Designing a nanobody against a Desulfonatronum imine deaminase

A glutamine in a surface loop, held by a tyrosine from the nanobody's framework, marks this site on the reactive intermediate/imine deaminase of Desulfonatronum. All structures and binding outcomes here are predictions, with no experimental measurements behind them.

Target: MKHCIATPDAPKAIGPYSQAVRTGNLLFLSGQLPLDPQTMQFVPGGIAEQTRQVLTNARAVLKAAGSDLEQVVKATVLLKDMNDFAAMNGVYGEFFTSDHPARSTFQVAKLPLDALVEIELIAEIQE

Starting nanobody: QVKLQQSGGGLVQPGGSLRLSCAASESLSRFPIMGWYRQAPGNQRELVATILDDGDTYYADSVKGRFTISRDNAKNTVYLQMNNLEPGDTAVYYCNLLSMEGDRLSDEYWGQGTQVTVSS

Co-folded model of the target and the binder:
């Protein structure tokens, strides 16, 4: 049974999508952008600041669904420029410290609002 | 091509009021997030106010209670009503509209800037 997740602690869904959807014990998060959930504007700074905000937003969505970072099983990291990988990965490692999720990281042609990074996650919800 | 035309600025005495306008060349329904920024000489551009398509608003602490962001969908115009102006409000003000493409935020558009000067 499909359940849509929404929280004010992450950027509002702007458009025909949910912040996350749960089906059974799996949670599918929409790709997170480096928006401040209060202002709905990009956070200032470069790849490190943007990655931190993206993962902060993702964690807020996870928590709203009864999950957290340690229950993430897959991360997909979309970069504007693959040369930002090391800086992104440094911040990523602060959030995913052990038992790391499966991961794909690649450069895309364009991200919304010319973001430097977007991350989507798949997580479990433990009963 | 989206164009934003700003108007409404000028010189005002402390305590006075101004209303800034930002007219879009397209329907405001394309822009779920609208805002105003300002930049004083020698400073970084700072966010002043935001309004979402559902009516939710945000205001910087420095302007809360004095400034009001609003929109008129019939005129495709975003407004910033500025009351009880102070010399510290002197800046160039920019409107900023964020568009949707499909189901995702796509691009941002900036107005040309409007000078507001509050004489001491």
């Amino acid at each position: 049974m499909k359940h849509c997740i929404a929280t004010p602690d992450a950027p509002k869904a702007i458009g025909p999508y949910s912040q996350a959807v749960r089906t059974g014990n799996l949670l599918f998060l929409s790709g997170q952008l480096p928006l401040d959930p209060q202002t709905m504007q990009f956070v200032p700074g470069g790849i490190a600041e943007q990655t931190r905000q993206v993962l902060t937003n993702a964690r807020a969505v996870l928590k709203a669904a009864g999950s957290d970072l340690e229950q993430v099983v897959k991360a997909t990291v979309l970069l504007k420029d693959m040369n930002d990988f090391a800086a992104m990965n440094g911040v990523y490692g602060e959030f995913f410290t052990s038992d790391h999720p499966a991961r794909s990281t690649f450069q895309v042609a364009k991200l919304p609002l010319d973001a430097l990074v977007e991350i989507e996650l798949i997580a479990e919800i433990q009963e | 091509q989206v164009k934003l035309q700003q108007s409404g600025g000028g010189l005002v005495q402390p305590g006075g009021s101004l209303r800034l306008s930002c007219a879009a060349s397209e329907s405001l329904s394309r822009f779920p997030i609208m805002g105003w920024y300002r930049q004083a000489p020698g400073n970084q551009r700072e966010l002043v106010a935001t309004i979402l398509d559902d009516g939710d608003t945000y205001y910087a602490d420095s302007v809360k209670g004095r400034f009001t962001i609003s929109r008129d969908n019939a005129k495709n115009t975003v407004y910033l009503q500025m009351n009880n102006l102070e010399p510290g409000d002197t800046a160039v003000y920019y409107c900023n509209l964020l568009s949707m493409e499909g189901d995702r935020l796509s691009d941002e558009y900036w107005g040309q800037g409007t000078q507001v000067t509050v004489s001491s």

Numbering runs sequentially along each chain, without an antibody scheme. That glutamine is the target's Gln41, and its partner is the binder's Tyr37. Of the binder's recognition loops, CDR1 meets the target's Ile14 and Met40, CDR2 meets Lys12, Thr39 and Met40, and CDR3 lies along Ile14, Pro112 and Leu113. Replacements are always in the binder, and each mutant is made from the running best, initially the starting nanobody.

1. Should I expect Y58Q to boost binding? Prediction: No, expect a steep decline. The binder's Tyr58, in CDR2, rests against the target's Thr39. With glutamine there, the complex cannot be modelled reliably. A flexible amide is probably a poor substitute for the ring's broad surface.

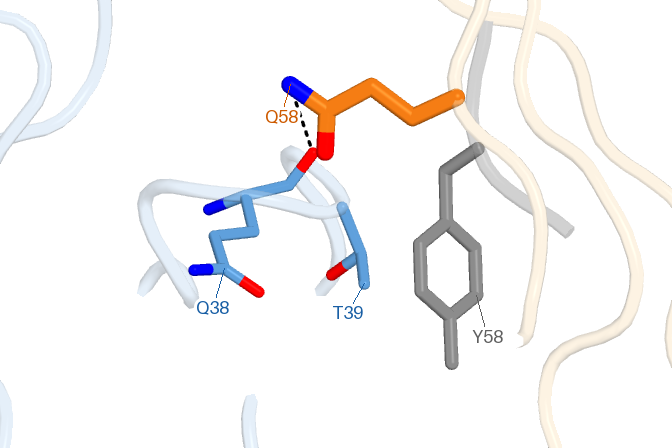
Y58Q beside the target's Gln38 and Thr39, with the old side chain gray, the new one orange and target residues blue. In every panel, a dashed line is a polar contact in that particular model; the description keeps to bonds found in a majority of the models.

2. Is binding enhanced by L98Y? Prediction: Yes, greatly. The binder's Leu98, in CDR3, contacts only the target's Leu113. Tyrosine keeps that contact, lies against Gln41, and hydrogen-bonds to Gln41 and the Phe42 backbone. A ring with a polar tip seems well suited to this meeting of greasy and polar surfaces. This mutant becomes the running best.

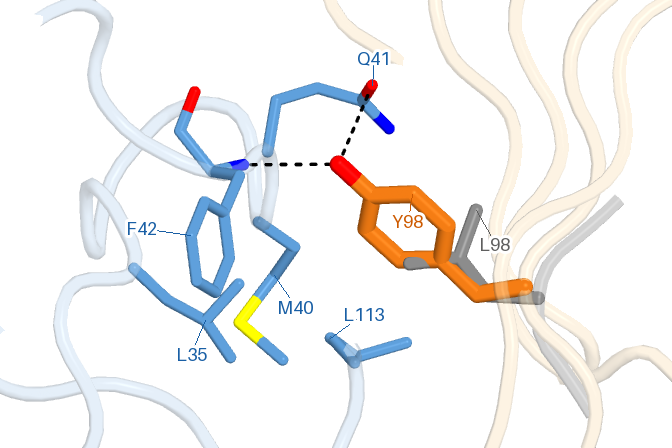
L98Y among the target's Gln41, Phe42 and Leu113.

3. Would R104Y be preferred over the running best? Prediction: No, neither is clearly favored. Arg104, in CDR3, leans on the target's Pro112 and forms a salt bridge with Glu118, whereas tyrosine finds no lasting partner. The binder's Leu105 gains a backbone hydrogen bond to Leu113, while its Asp107 comes near the target's like-charged Asp114. The salt bridge looks dispensable, but Arg104 stays for now.

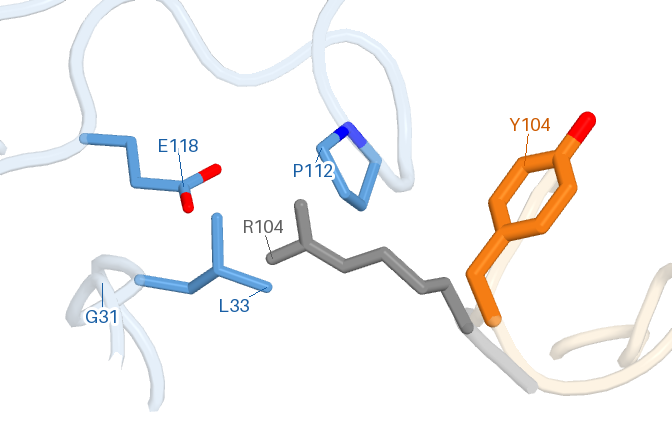
R104Y near the target's Pro112 and Glu118.

4. How does T50Q/S106K/E108Q compare with the running best in affinity? Prediction: It falls far short. Thr50, in CDR2, hydrogen-bonds to the target's Thr39 backbone and touches Gln41. In CDR3, Ser106 bonds backbone to backbone with the target's Leu113, which Glu108 only grazes. The mutant has no dependable placement. A longer residue at 50 may crowd the interface, but no replacement is isolated.

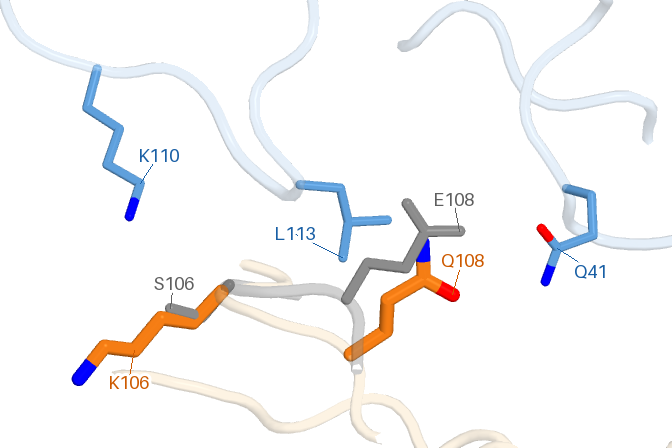
S106K and E108Q near the target's Gln41, Lys110 and Leu113.

5. Is L52V/M100T/R104Q an improvement or a regression? Prediction: An improvement. In CDR2, valine keeps Leu52's contact with the target's Met40 but releases Lys12, against which the binder's Asp56 now settles. In CDR3, threonine only brushes Ile14, where Met100 rested, and Gln104 keeps Pro112 without the Glu118 salt bridge. These mostly lighter contacts do not explain the gain. All three replacements carry forward.

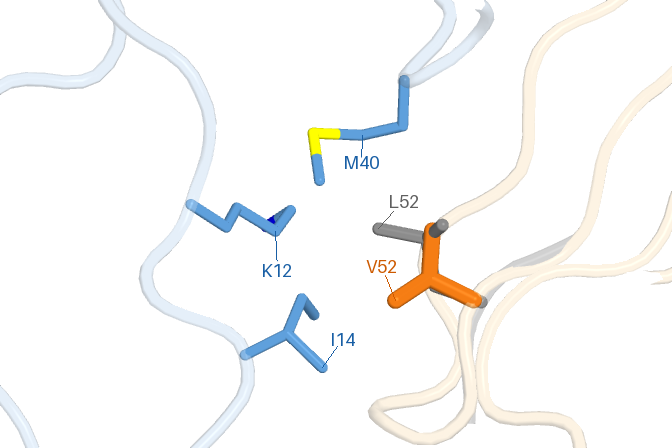
L52V beside the target's Lys12, Ile14 and Met40.

6. Is the effect of Y98E/D103V on affinity enhancing, neutral or detrimental? Prediction: Strongly detrimental. No convincing complex emerges. Asp103, in CDR3, merely skims the target's Ile14, Gly15 and Pro16, so suspicion falls on losing Tyr98 and putting a charge beside the target's greasy Leu113. The valine may also contribute.

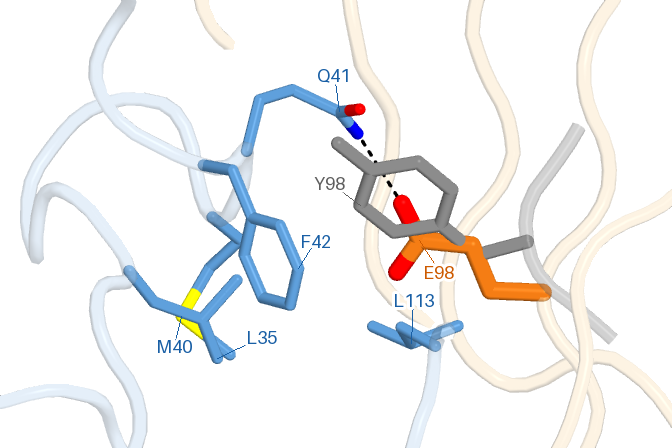
Y98E among the target's Gln41, Phe42 and Leu113.

7. Should I expect D54G/D56S/Y98D to boost binding? Prediction: No, expect a large drop. CDR2's Asp54 and Asp56 form salt bridges with the target's Lys12, which glycine and serine cannot do. Aspartate at 98 also lacks tyrosine's ring and reach. The binder's position becomes uncertain, and either loss could be responsible.

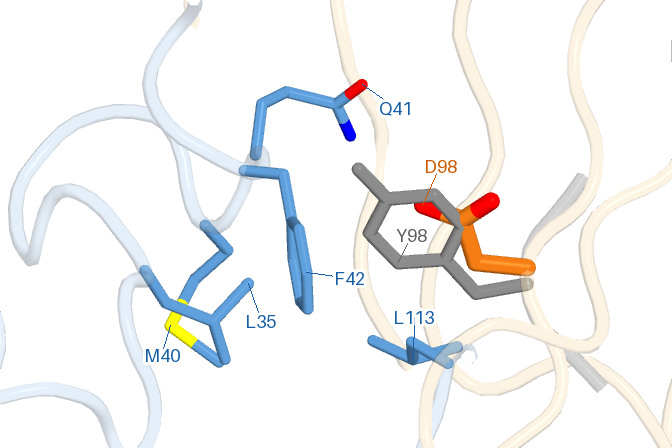
Y98D, laid onto the earlier design's pose, near the target's Gln41, Phe42 and Leu113.

8. Is binding enhanced by N96L? Prediction: No, it is essentially unaltered. At the base of CDR3, asparagine and leucine alike only just reach the target's Gln41, and the binder's Thr50 stops resting against that glutamine. So faint a contact probably makes polarity unimportant here. Asn96 stays.

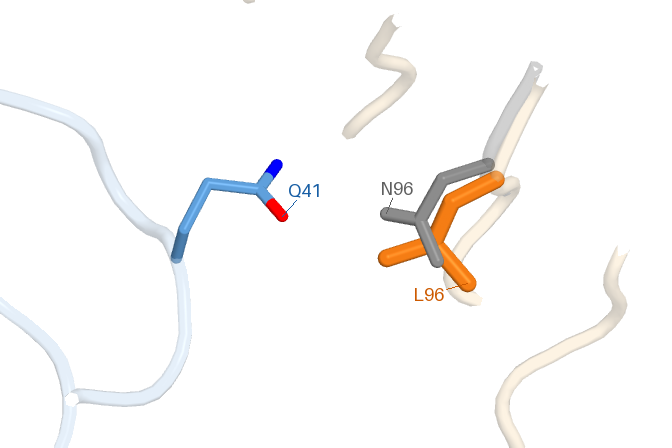
N96L near the target's Gln41.

9. Would T50S/L105F/D107N be preferred over the running best? Prediction: No, the running best binds far better. Serine drops Thr50's methyl group beside the target's Thr39 and Gln41. In CDR3, phenylalanine adds bulk where Leu105 meets the target's Ile14 and Leu113, and asparagine removes the charge pairing Asp107 with Lys110. These modest changes together leave no trustworthy arrangement, and their effects cannot be separated.

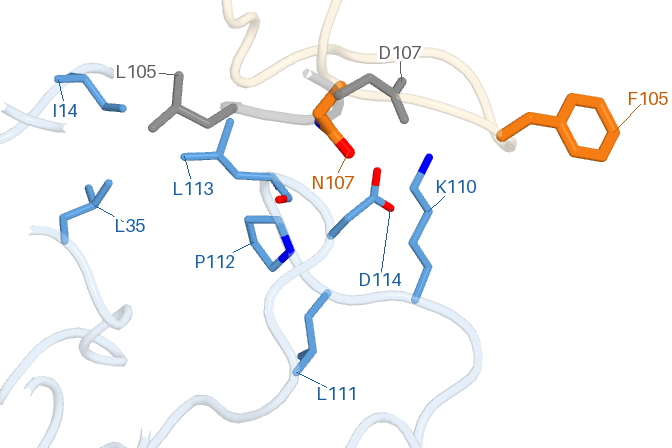
D107N and L105F near the target's Ile14, Lys110 and Leu113.

10. How does V52W/Y58F compare with the running best in affinity? Prediction: It falls well behind, by a wide margin. Tryptophan spreads beyond the target's Met40 to Lys12, Gln38 and Thr39, and Phe58 still meets Thr39. However, the binder's Thr50 loses its hydrogen bond to the Thr39 backbone, and Asp56 no longer rests on Lys12. The bulky indole may displace its neighbors, although the missing hydroxyl at 58 could matter too.

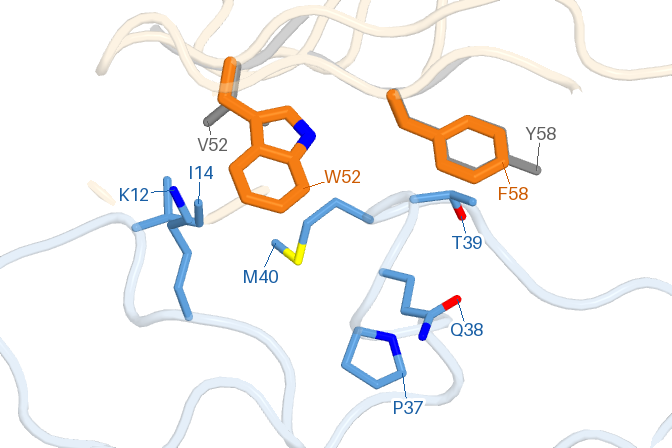
V52W and Y58F beside the target's Lys12, Gln38, Thr39 and Met40.

11. Is Y98I an improvement or a regression? Prediction: A large regression. Isoleucine retains the target's Leu113 but gives up Gln41 and the bond to the Phe42 backbone, much like the original leucine. This single replacement suggests that hydrophobic contact alone cannot match tyrosine's reach and hydrogen bonding.

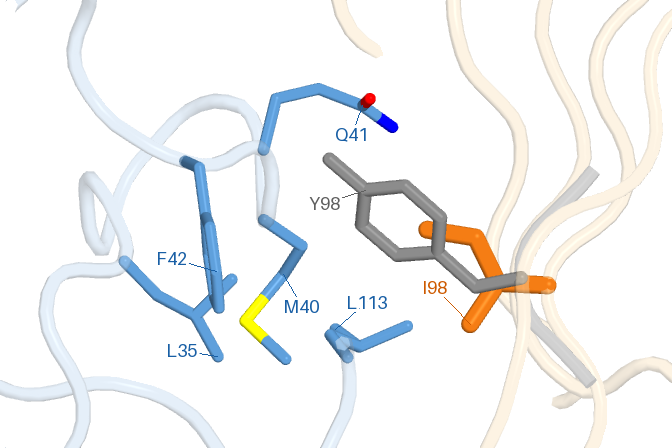
Y98I among the target's Gln41, Phe42 and Leu113.

12. Is P32Y/T100Y/D107Y enhancing, neutral or detrimental? Prediction: Severely detrimental. CDR1's Pro32 sits against the target's Ile14, Thr100 grazes it, and Asp107 pairs with Lys110. With tyrosines at all three, the binder finds no well-defined position. Crowding around Ile14 and the lost salt bridge are both plausible causes.

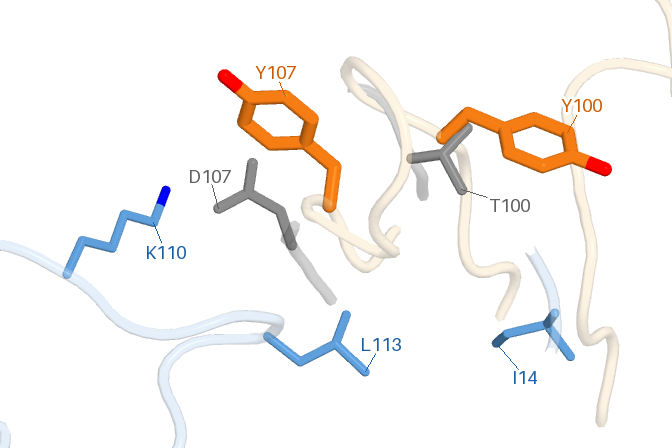
D107Y and T100Y near the target's Ile14, Lys110 and Leu113.

13. Should I expect D56Y/E108R to boost binding? Prediction: Yes, a boost is likely. Tyr56 gives up the salt bridge with the target's Lys12 but lies against Lys12, Gln38 and Met40, hydrogen-bonding to the Gln38 backbone. Where Glu108 only grazed the target's Leu113, arginine covers Phe42 and Leu113 and bonds to the Leu113 backbone. The binder's Tyr98 now also leans on Phe42, while Thr50 shifts its packing from Gln41 to Thr39 and hydrogen-bonds to Gln41. Both new side chains combine packing with a backbone bond, so either could drive the gain. Both are kept.

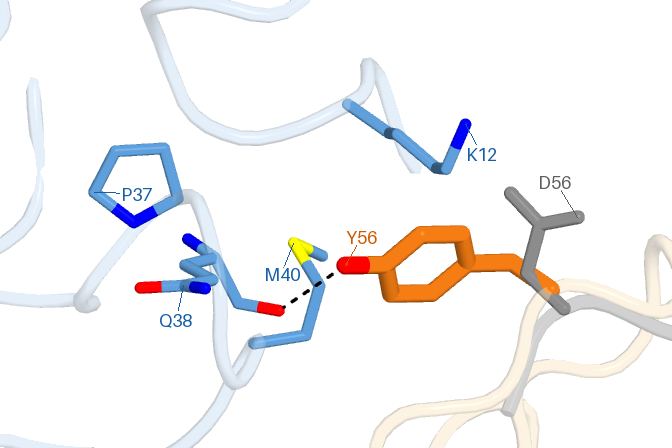
D56Y among the target's Lys12, Gln38 and Met40.

14. Is binding enhanced by Y58E/Y98F/D107F? Prediction: No, it is sharply diminished. Glutamate removes the ring lying on the target's Gln38 and Thr39, and Phe98 lacks the hydroxyl for bonding to Gln41 and Phe42. Phe107 removes the charge near the target's Asp114 but also the salt bridge to Lys110. No credible complex results, and the blame cannot be divided.

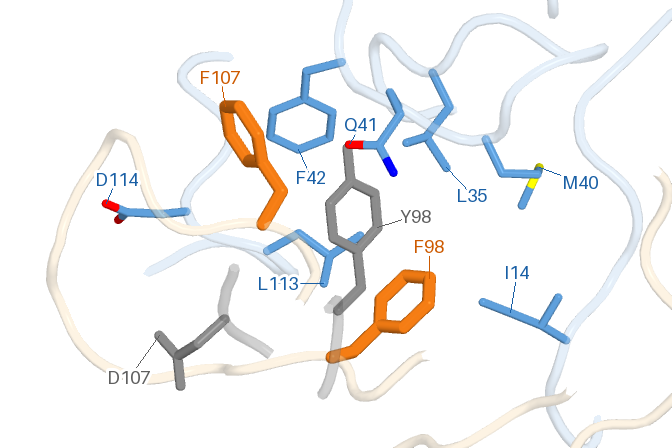
Y98F and D107F near the target's Gln41, Phe42, Leu113 and Asp114.

15. Would P32W/D54S be preferred over the running best? Prediction: No, the running best is strongly preferred. Tryptophan puts a large ring where compact Pro32 meets the target's Ile14, and serine removes Asp54's salt bridge to Lys12. The modelled docking becomes unreliable, perhaps through crowding, lost charge pairing or both.

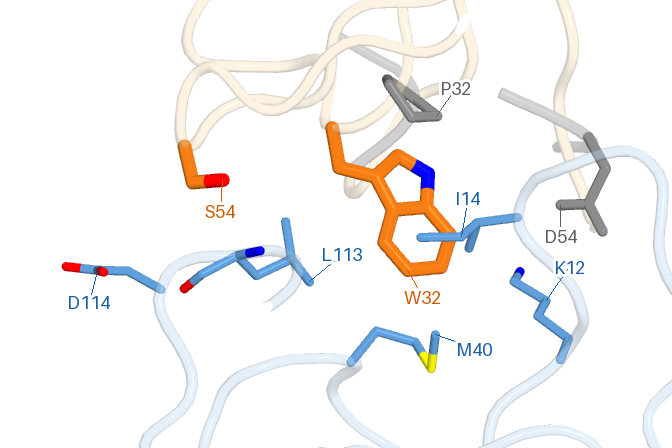
P32W and D54S near the target's Lys12, Ile14 and Met40.

The best design overall is mutant 13, which carries L52V/D56Y/L98Y/M100T/R104Q/E108R. It has a confidently modelled interface and is predicted to bind far better than the starting nanobody.

Final nanobody: QVKLQQSGGGLVQPGGSLRLSCAASESLSRFPIMGWYRQAPGNQRELVATIVDDGYTYYADSVKGRFTISRDNAKNTVYLQMNNLEPGDTAVYYCNLYSTEGDQLSDRYWGQGTQVTVSS

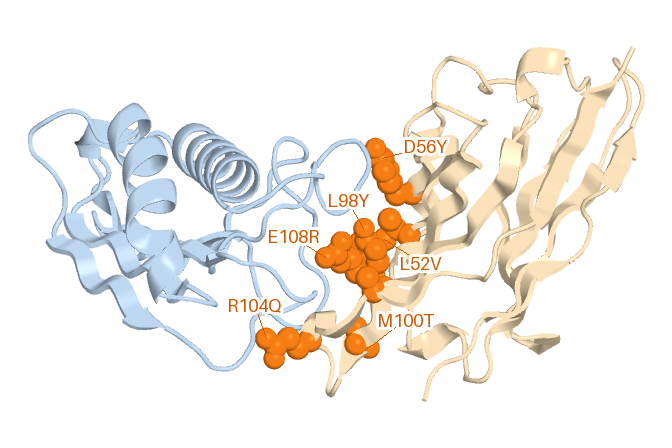
The final complex, with the target pale blue, the binder pale orange and side chains that differ from the start as orange spheres.

What does this target want? The predictions most clearly favor tyrosine at binder position 98, bridging the target's Gln41, Phe42 and Leu113, and support keeping Tyr58 against Thr39. As a pair, they favor Tyr56 and Arg108, which cover target side chains while bonding to exposed backbone. Smaller residues at 52 and 100 are favored as a group with Gln104, and positions 96 and 104 appear tolerant.

On the weaker evidence of combined replacements, the predictions favor keeping Thr50 at the target's Thr39, compact Pro32 and aliphatic Leu105 at Ile14, and acidic Asp54 and Asp107 opposite Lys12 and Lys110. The binder's Ile33, Tyr37 and Leu47 also line the interface but go untested. The predictions argue against aliphatic residues at 98 and glutamine at 58 and, less certainly, against acids at 98 or large rings at 32 and 52.